# A nanobody against a Cronobacter DUF2750 protein

The target is a DUF2750 domain-containing protein from Cronobacter dublinensis, and the sequence used may be just one domain of it. The site combines an acidic helical stretch, nearby hydrophobic side chains and a loop.

Target sequence: MNISNQEIDVMFKKNAKERYIYFVKKIADWECVWALGDDSGYITTEDDDGKLSLPLWPAKEYAQKCAINEWKNLAVKEISLDELLDDFLPTLIEDDVDVVAF

Starting nanobody (VHH): QVQLVESGGGLVQAGGSLRLSCAASGFSISRYYPAWYRQAPGKEREWVAAIGPSDGETKYADSVKGRFTISRDNAKNTVYLQMNSLKPEDTAVYYCYVSRFRPYWGQGTQVTVSA

Structure prediction before any mutation:
């Protein structure tokens, strides 16, 4: 799946609601999501209250653009929609970890 | 409910062997990177070994390389640490660890190696 640099730049400038709508449509169509991680697992973010979130992207190119700074050495990992629904989401709920699109 | 339960610790003479087990429940260990850590009295918890998902690539701390072997049995949802040529310096509480989307620790199992 190939996404142009122009589409990538436009989508990163959209607000959170617009990115979420795009995310849901694309993962339904493409039947996969993308995350960043290493041999130890997936990267999560933590807010000031200690709440963890798993960042997910609708295409490889979006995740790759975010693999910068402290994340530059992380790998882009594909997660099938079936894995997301059957394994990741139940695990995230049990672990009290949110999902963040983009 | 996620649970990691270690077993197999005990008292052993230097040069001896022990095999630790970590039974995972509430999730499938096969997708994750379980590890063993240990903590001696008055010291910080230190990493010992880790094993990758499915393909099983193993990594070890220099202090245990060649003596310890980490392995997994995905059908039993269990991770093992075979400890050979034990030394008094290996005396510690050994913890099973996995980082799904947050860290999970077992309760630990005591290993004591007498001179």
């Amino acid at each position: 799946m190939n996404i142009s640099n122009q589409e990538i730049d436009v989508m990163f400038k959209k607000n959170a609601k617009e990115r979420y709508i795009y995310f849901v449509k694309k993962i339904a169509d493409w039947e996969c999501v993308w995350a960043l991680g290493d041999d130890s697992g997936y990267i999560t973010t933590e807010d000031d209250d200690g709440k963890l979130s798993l960042p997910l992207w609708p295409a490889k190119e979006y995740a790759q653009k975010c693999a910068i700074n402290e994340w530059k050495n992380l790998a882009v990992k594909e997660i099938s929609l079936d894995e997301l629904l059957d394994d990741f989401l139940p695990t995230l709920i049990e672990d009290d970890v949110d999902v963040v699109a983009f | 409910q996620v649970q990691l339960v270690e077993s197999g610790g005990g008292l052993v003479q230097a040069g001896g062997s022990l095999r630790l087990s970590c039974a995972a429940s509430g999730f499938s260990i096969s997708r994750y990177y379980p590890a063993w850590y240990r903590q001696a009295p008055g010291k910080e918890r230190e990493w010992v070994a880790a094993i990758g998902p499915s393909d099983g690539e193993t990594k070890y701390a220099d202090s245990v390389k060649g003596r310890f072997t980490i392995s997994r049995d995905n059908a039993k949802n269990t991770v093992y640490l075979q400890m050979n040529s034990l030394k008094p310096e290996d005396t510690a509480v050994y913890y099973c660890y996995v980082s799904r989307f947050r860290p999970y620790w077992g309760q630990g199992t005591q290993v004591t190696v007498s001179a």

Structures and binding effects alike come from computation, and none is measured. Residues are numbered sequentially along each chain, not by an antibody scheme. Each round mutates the parent, meaning the best binder so far.

The target's helical stretch includes D87, F88, T91, L92, E94 and D95, followed by D96 and V97. Its loop carries D39, S40, G41 and Y42, and a strand supplies L52 and L54. The starting binder meets the helix mainly through CDR3, while its Y33 and K59 reach the loop.

## CDR3 at the helix

Round 1 makes F101Y. The binder's F101 sits among target Y42, L54, F88, T91, L92 and V97, with a backbone hydrogen bond to D95. Introduced into this binder, F101Y is predicted to be roughly neutral for binding, and the parent stays. The pose shifts: tyrosine hydrogen-bonds to T91, D95 and the backbone of T91 and L92, but leaves Y42, L54 and F88. The binder's N-terminus meets the helix, while its R31 and R100 lose salt bridges. Gains and losses seem to cancel.

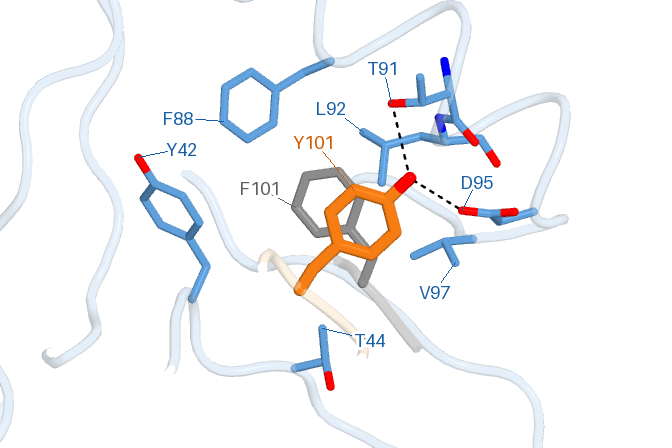
F101Y near target Y42, F88, T91, L92 and D95, with the old side chain gray, the new one orange and target residues blue. In every panel, a dashed line is a polar contact in that particular model; the text follows the consensus of the predictions, so the two can differ.

Round 2 makes R100N in CDR3, where the arginine lies against target T91 and forms salt bridges with E94 and D95. Versus the parent, R100N is predicted to bind worse and is dropped. The variant cannot be placed reliably. A short, neutral amide probably cannot replace a long cation beside these acids.

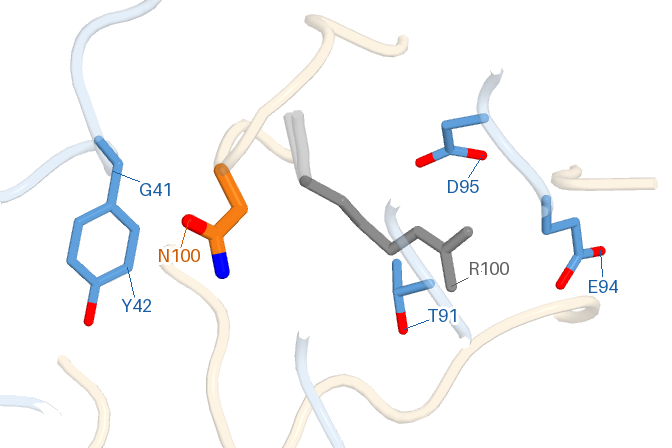
R100N beside target T91, E94 and D95.

## CDR1 and CDR3 across the site

Round 3 makes R31Y/Y32R in CDR1. R31 pairs with target D87, and Y32 only grazes T91. As a result of the two mutations, predicted affinity increases greatly, and this becomes the parent. Y31 makes little contact, but R32 bridges to both E94 and D95. The binder's R100 gives up those acids and forms a backbone-to-backbone hydrogen bond with target Y42. Binder F27 and Y33 also gain contacts, although F101 loses its bond to D95. Plausibly, one arginine takes over the acidic pair and frees the other, but the two mutations are not separated here.

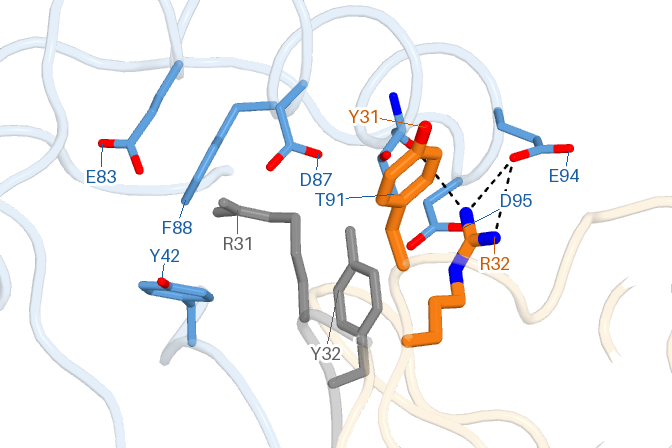
R31Y/Y32R facing target D87, T91, E94 and D95.

Round 4 makes F27W/R102K. In CDR1, F27 rests on target E94. In CDR3, R102 lies against target L52 and D95, bonding to D95 through its backbone and to the backbone of D95 and D96 through its side chain. Introduced together, the mutations are about neutral for predicted binding and are not kept. W27 only brushes the helix, and K102 retains the packing and backbone bond but not the side-chain bonds. Those bonds may therefore be dispensable.

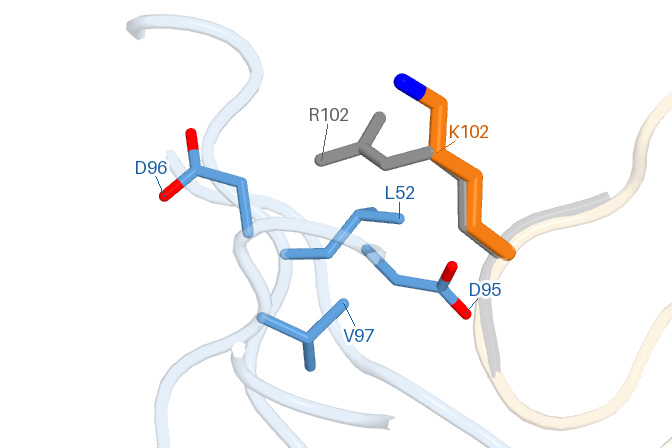
R102K beside target L52, D95, D96 and V97.

Round 5 makes Y33D/F101H. Y33, in CDR1, covers target D39, S40 and G41, while F101 occupies the hydrophobic patch around F88 and L92. Versus the parent, the variant is expected to bind far worse and is discarded. No dependable pose emerges. Aspartate may be repelled by D39, and histidine is a smaller, more polar partner for the patch. Either or both could be responsible.

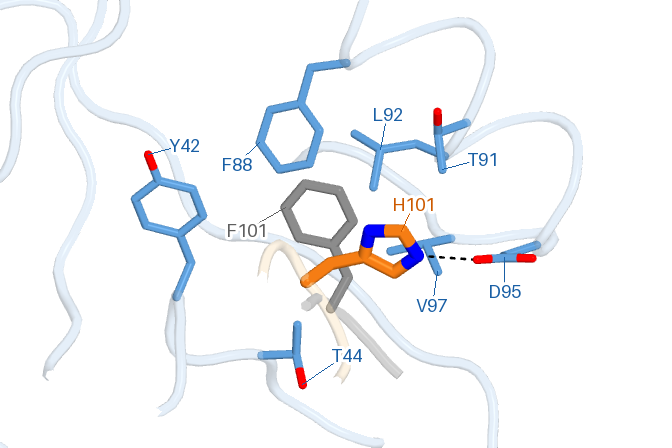
F101H among target Y42, F88, T91, L92 and V97.

Round 6 makes Y33G/R102Y, again changing the ring on the target loop, along with the arginine against target L52, D95 and D96. As a result, computed affinity decreases sharply, and the parent stands. The binding geometry is uncertain. Glycine removes the ring's packing, and tyrosine removes a positive charge, which lysine had preserved, from an acidic neighborhood. Their shares of the loss are unknown.

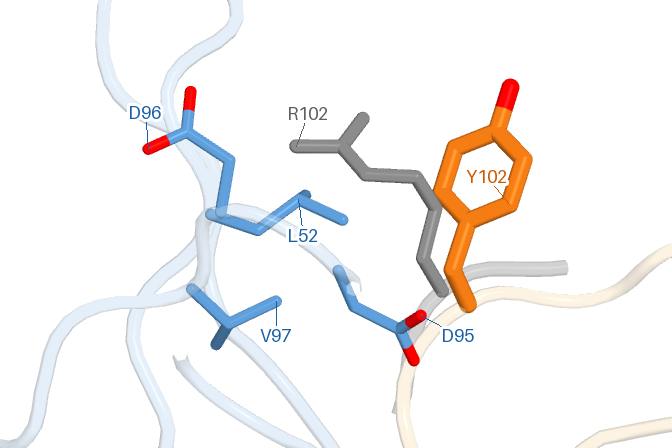
R102Y beside target L52, D95 and D96.

Round 7 makes R100K/F101N. In this parent, R100 bonds to the backbone of target Y42, lies along Y42 and F88, and pairs with D87, while F101 fills the adjoining patch. Introduced into this binder, the pair is a large predicted setback and is rejected. There is no trustworthy pose to inspect. Lysine keeps the charge but lacks arginine's flat guanidinium group, and asparagine offers little hydrophobic surface, so both may contribute.

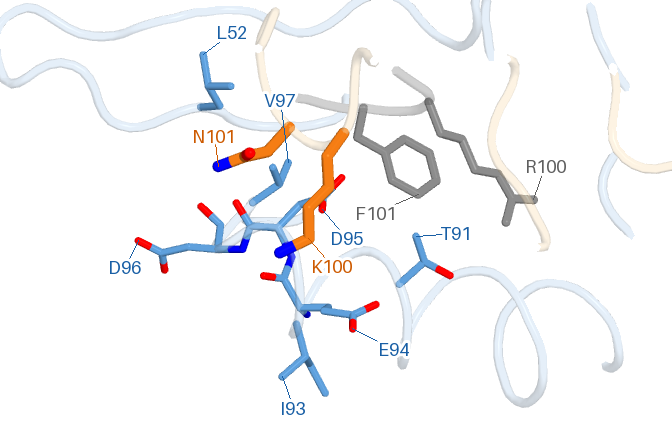
R100K/F101N laid onto the parent's pose, near target T91, E94, D95 and V97.

Round 8 makes R32Y/Y104E. R32 bridges target E94 and D95, and Y104, in CDR3, packs against and hydrogen-bonds to D95. Versus the parent, this variant is modelled to bind much worse and is set aside. Its placement is unresolved. Removing a cation and adding an anion beside the same acids probably turns attraction into repulsion.

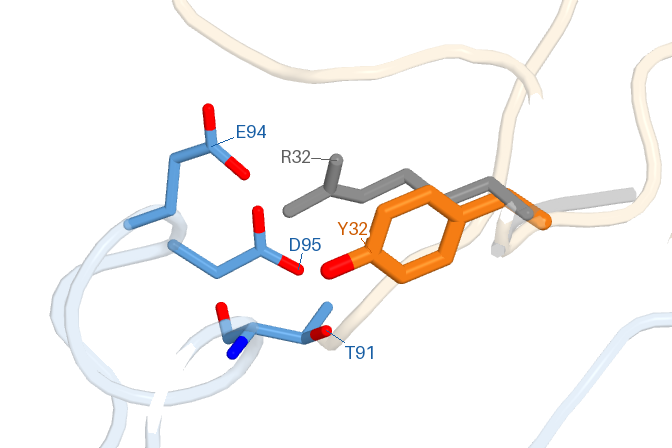
R32Y laid onto the parent's pose, facing target T91, E94 and D95.

Round 9 makes R32A alone, truncating the side chain that pairs with target E94 and D95. As a result, predicted affinity falls steeply, and alanine is not adopted. The complex no longer has a convincing pose. This single mutation shows that the prediction depends heavily on R32, most likely through its salt bridges.

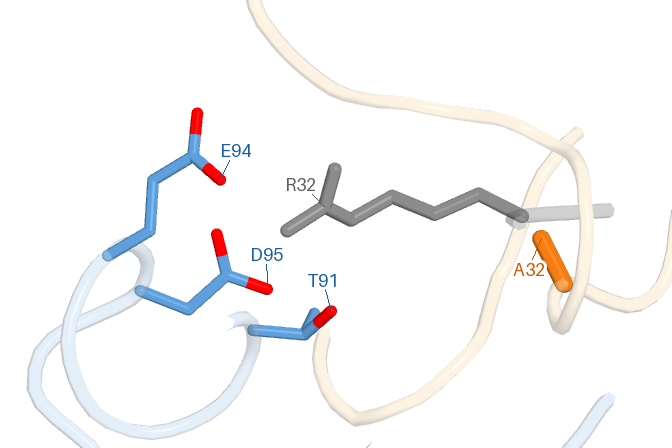
R32A opposite target T91, E94 and D95.

## CDR2 at the loop, CDR1 at the helix

Round 10 makes G52L in the binder's CDR2, where the glycine has no consistent target contact. Introduced into this binder, G52L is a predicted improvement and becomes the parent. The new leucine and the neighboring P53 both pack against target D39, while binder F27 leaves E94 and Y33 leaves S40. Leucine probably fills empty space beside the loop. Even an aspartate has carbon atoms to pack against.

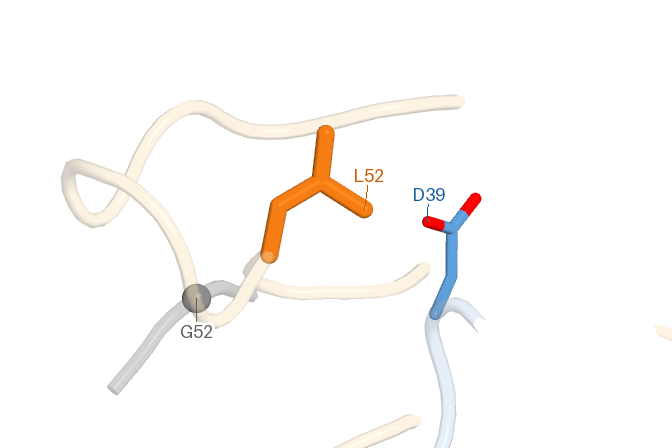
G52L next to target D39.

Round 11 makes Y33F/L52F. The binder's Y33 now rests on target G41, and its L52 on D39. Versus the parent, the pair is predicted to bind worse and is not retained. F33 spreads across S40, G41 and Y42, and F52 still meets D39. These contacts do not explain the decline, and touching more residues need not mean a better fit.

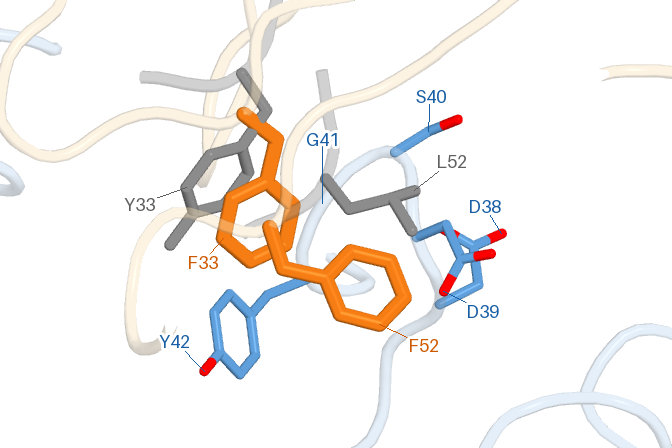
Y33F/L52F along target D39, S40, G41 and Y42.

Round 12 makes R32Q, replacing the arginine that lies against target T91 and bridges E94 and D95. As a result of R32Q, expected affinity decreases markedly, so the parent remains. No reliable arrangement is found. Glutamine is fairly long and can donate hydrogen bonds, which suggests that these properties alone cannot substitute for arginine's charge and reach.

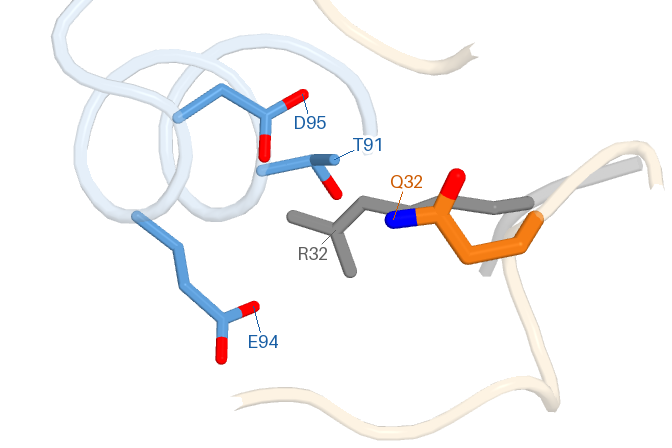
R32Q laid onto the parent's pose, near target T91, E94 and D95.

Round 13 makes R32Y/L52N, changing the binder's arginine at target T91, E94 and D95 and its leucine at D39. Introduced together, they are a setback for predicted binding and are left behind. Y32 packs on T91 and D95 and hydrogen-bonds to D95. Binder N52 and P53 fall out of contact with D39, and R102 loses bonds, although Y31 and Y33 gain packing. A pose survives, unlike with alanine or glutamine at 32, so the ring may partly compensate for the missing salt bridges.

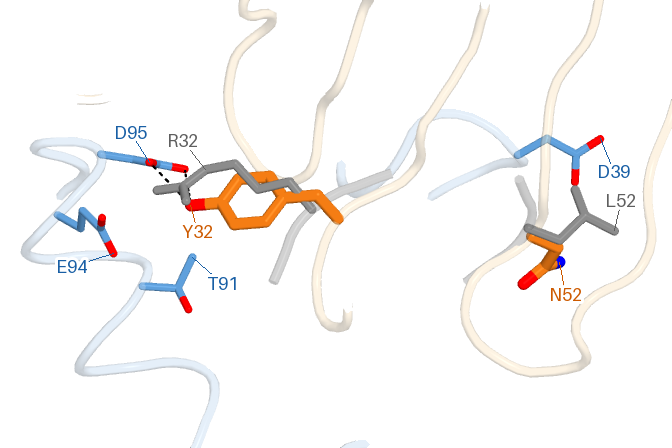
R32Y/L52N with target D39, T91, E94 and D95.

## CDR1 and CDR3 around the helix

Round 14 makes Y104F, removing the hydroxyl from a ring that packs against and hydrogen-bonds to target D95. Versus the parent, Y104F is computed to bind worse, and tyrosine stays. F104 hardly reaches D95, and the binder's R102 loses its backbone bond to the same residue. The hydroxyl appears to hold this part of CDR3 against the target.

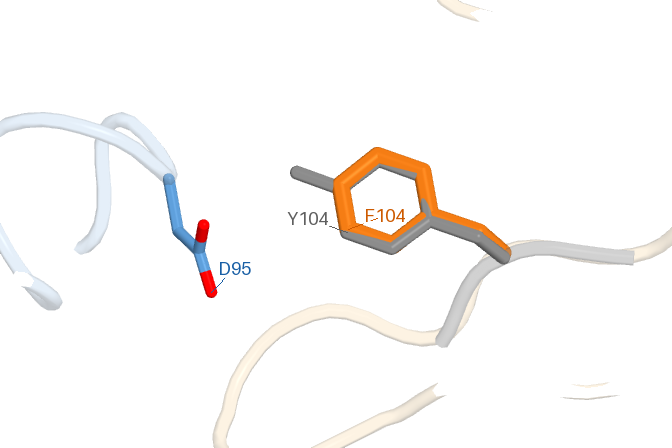
Y104F beside target D95.

Round 15 makes S28R/Y31N in CDR1. S28 is only in glancing contact with target E94, as is Y31 with T91. As a result of the pair, predicted affinity increases, and the variant becomes the parent. R28 forms a salt bridge with E94, and N31 hydrogen-bonds to T91. Two marginal contacts become specific polar interactions, a likely source of the gain, though neither mutation is tested alone.

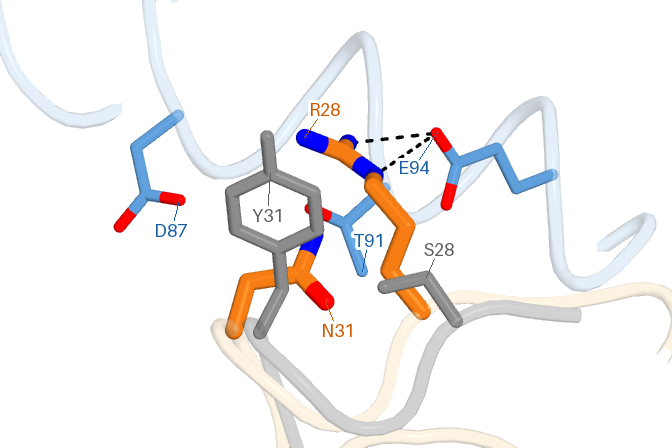
S28R/Y31N facing target D87, T91 and E94.

Round 16 makes F101W/Y104F. F101 contacts target Y42, L54, F88, T91 and L92, and Y104 holds D95. Introduced into this binder, the combination is a major predicted setback and is discarded. W101 keeps the packing partners and adds a hydrogen bond to D95, but F104 disengages and the binder's R102 loses its hold on D95 and D96. Y104F was already unfavorable alone, and the bulkier tryptophan may displace CDR3 further.

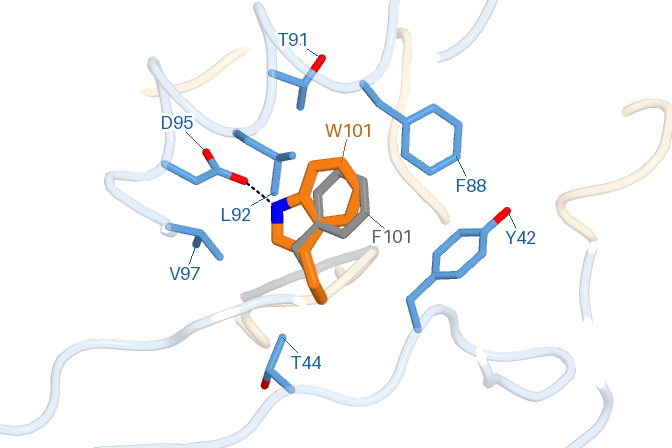
F101W among target Y42, F88, T91, L92 and D95.

Round 17 makes F101Y on the current parent, whose phenylalanine sits in that same patch. Versus the parent, F101Y is predicted to bind worse and is not kept. Tyrosine retains the packing partners and adds target V97, but makes none of the hydrogen bonds seen in round 1. Burying an unpaired hydroxyl may be the cost, whereas the earlier, shifted pose gave it partners.

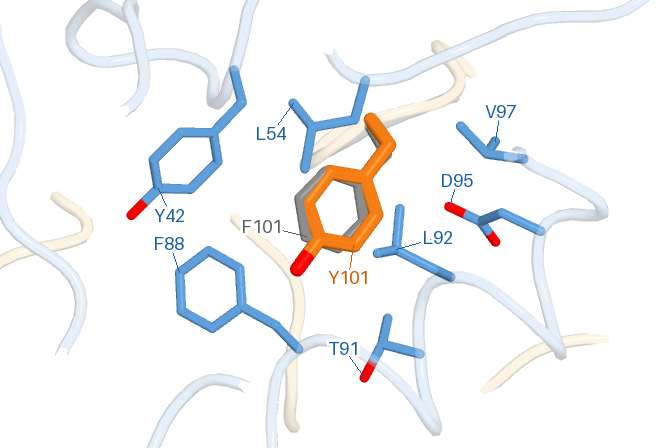
F101Y among target Y42, L54, F88, L92 and V97.

Round 18 makes R32N/R100H. R32 pairs with target E94 and D95, while R100 pairs with D87 and contacts Y42 and F88. As a result of these mutations, modelled affinity decreases greatly, and the parent is retained. The variant has no well-defined pose. Both replacements are shorter and largely uncharged, probably leaving the acids at both ends of the helical stretch poorly matched.

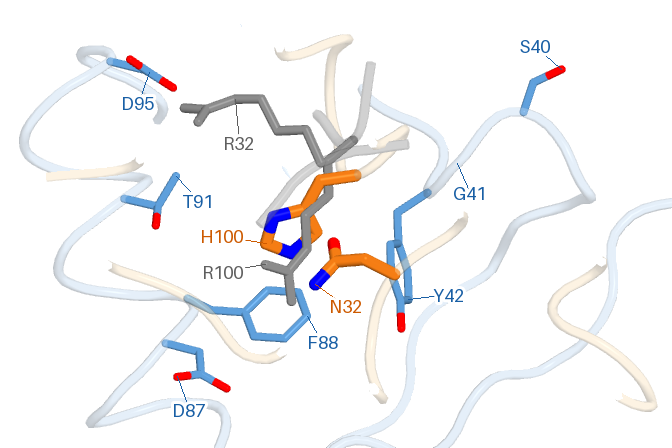
R32N/R100H near target Y42, D87, F88 and D95.

## What the target wants from a binder

The best design comes from round 15 and differs from the start by S28R/R31N/Y32R/G52L. It is predicted to bind far better than the starting nanobody, with a confidently modelled interface.

Final sequence: QVQLVESGGGLVQAGGSLRLSCAASGFRISNRYPAWYRQAPGKEREWVAAILPSDGETKYADSVKGRFTISRDNAKNTVYLQMNSLKPEDTAVYYCYVSRFRPYWGQGTQVTVSA

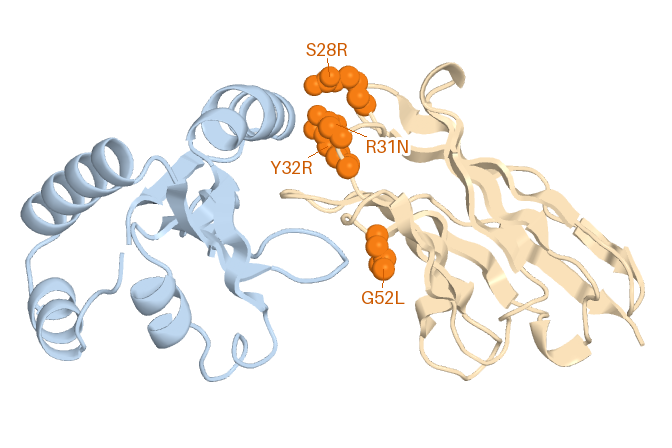
The final complex, with the target pale blue, the binder pale orange and the side chains that differ from the start as orange spheres.

The predictions favor long, positive side chains facing the acidic helix. The clearest case is binder R32 at target E94 and D95, supported by R28 at E94 and R100 at D87. At binder position 102, lysine appears tolerable in place of arginine. Polar partners complete this face, with binder N31 bonding to target T91 and the Y104 hydroxyl to D95.

The patch formed by target Y42, L54, F88, T91 and L92 is best served by phenylalanine at binder position 101, among the residues tried. At the target loop, the predictions favor the binder's L52 against D39, alongside P53 and the K59 salt bridge, with Y33 retained over G41.

They disfavor removing the charge at binder position 32 or 100 and losing the hydroxyl at 104. Acidic side chains near the target's acids, and small polar or oversized residues at 101, also look worth avoiding, although that evidence comes from paired mutations.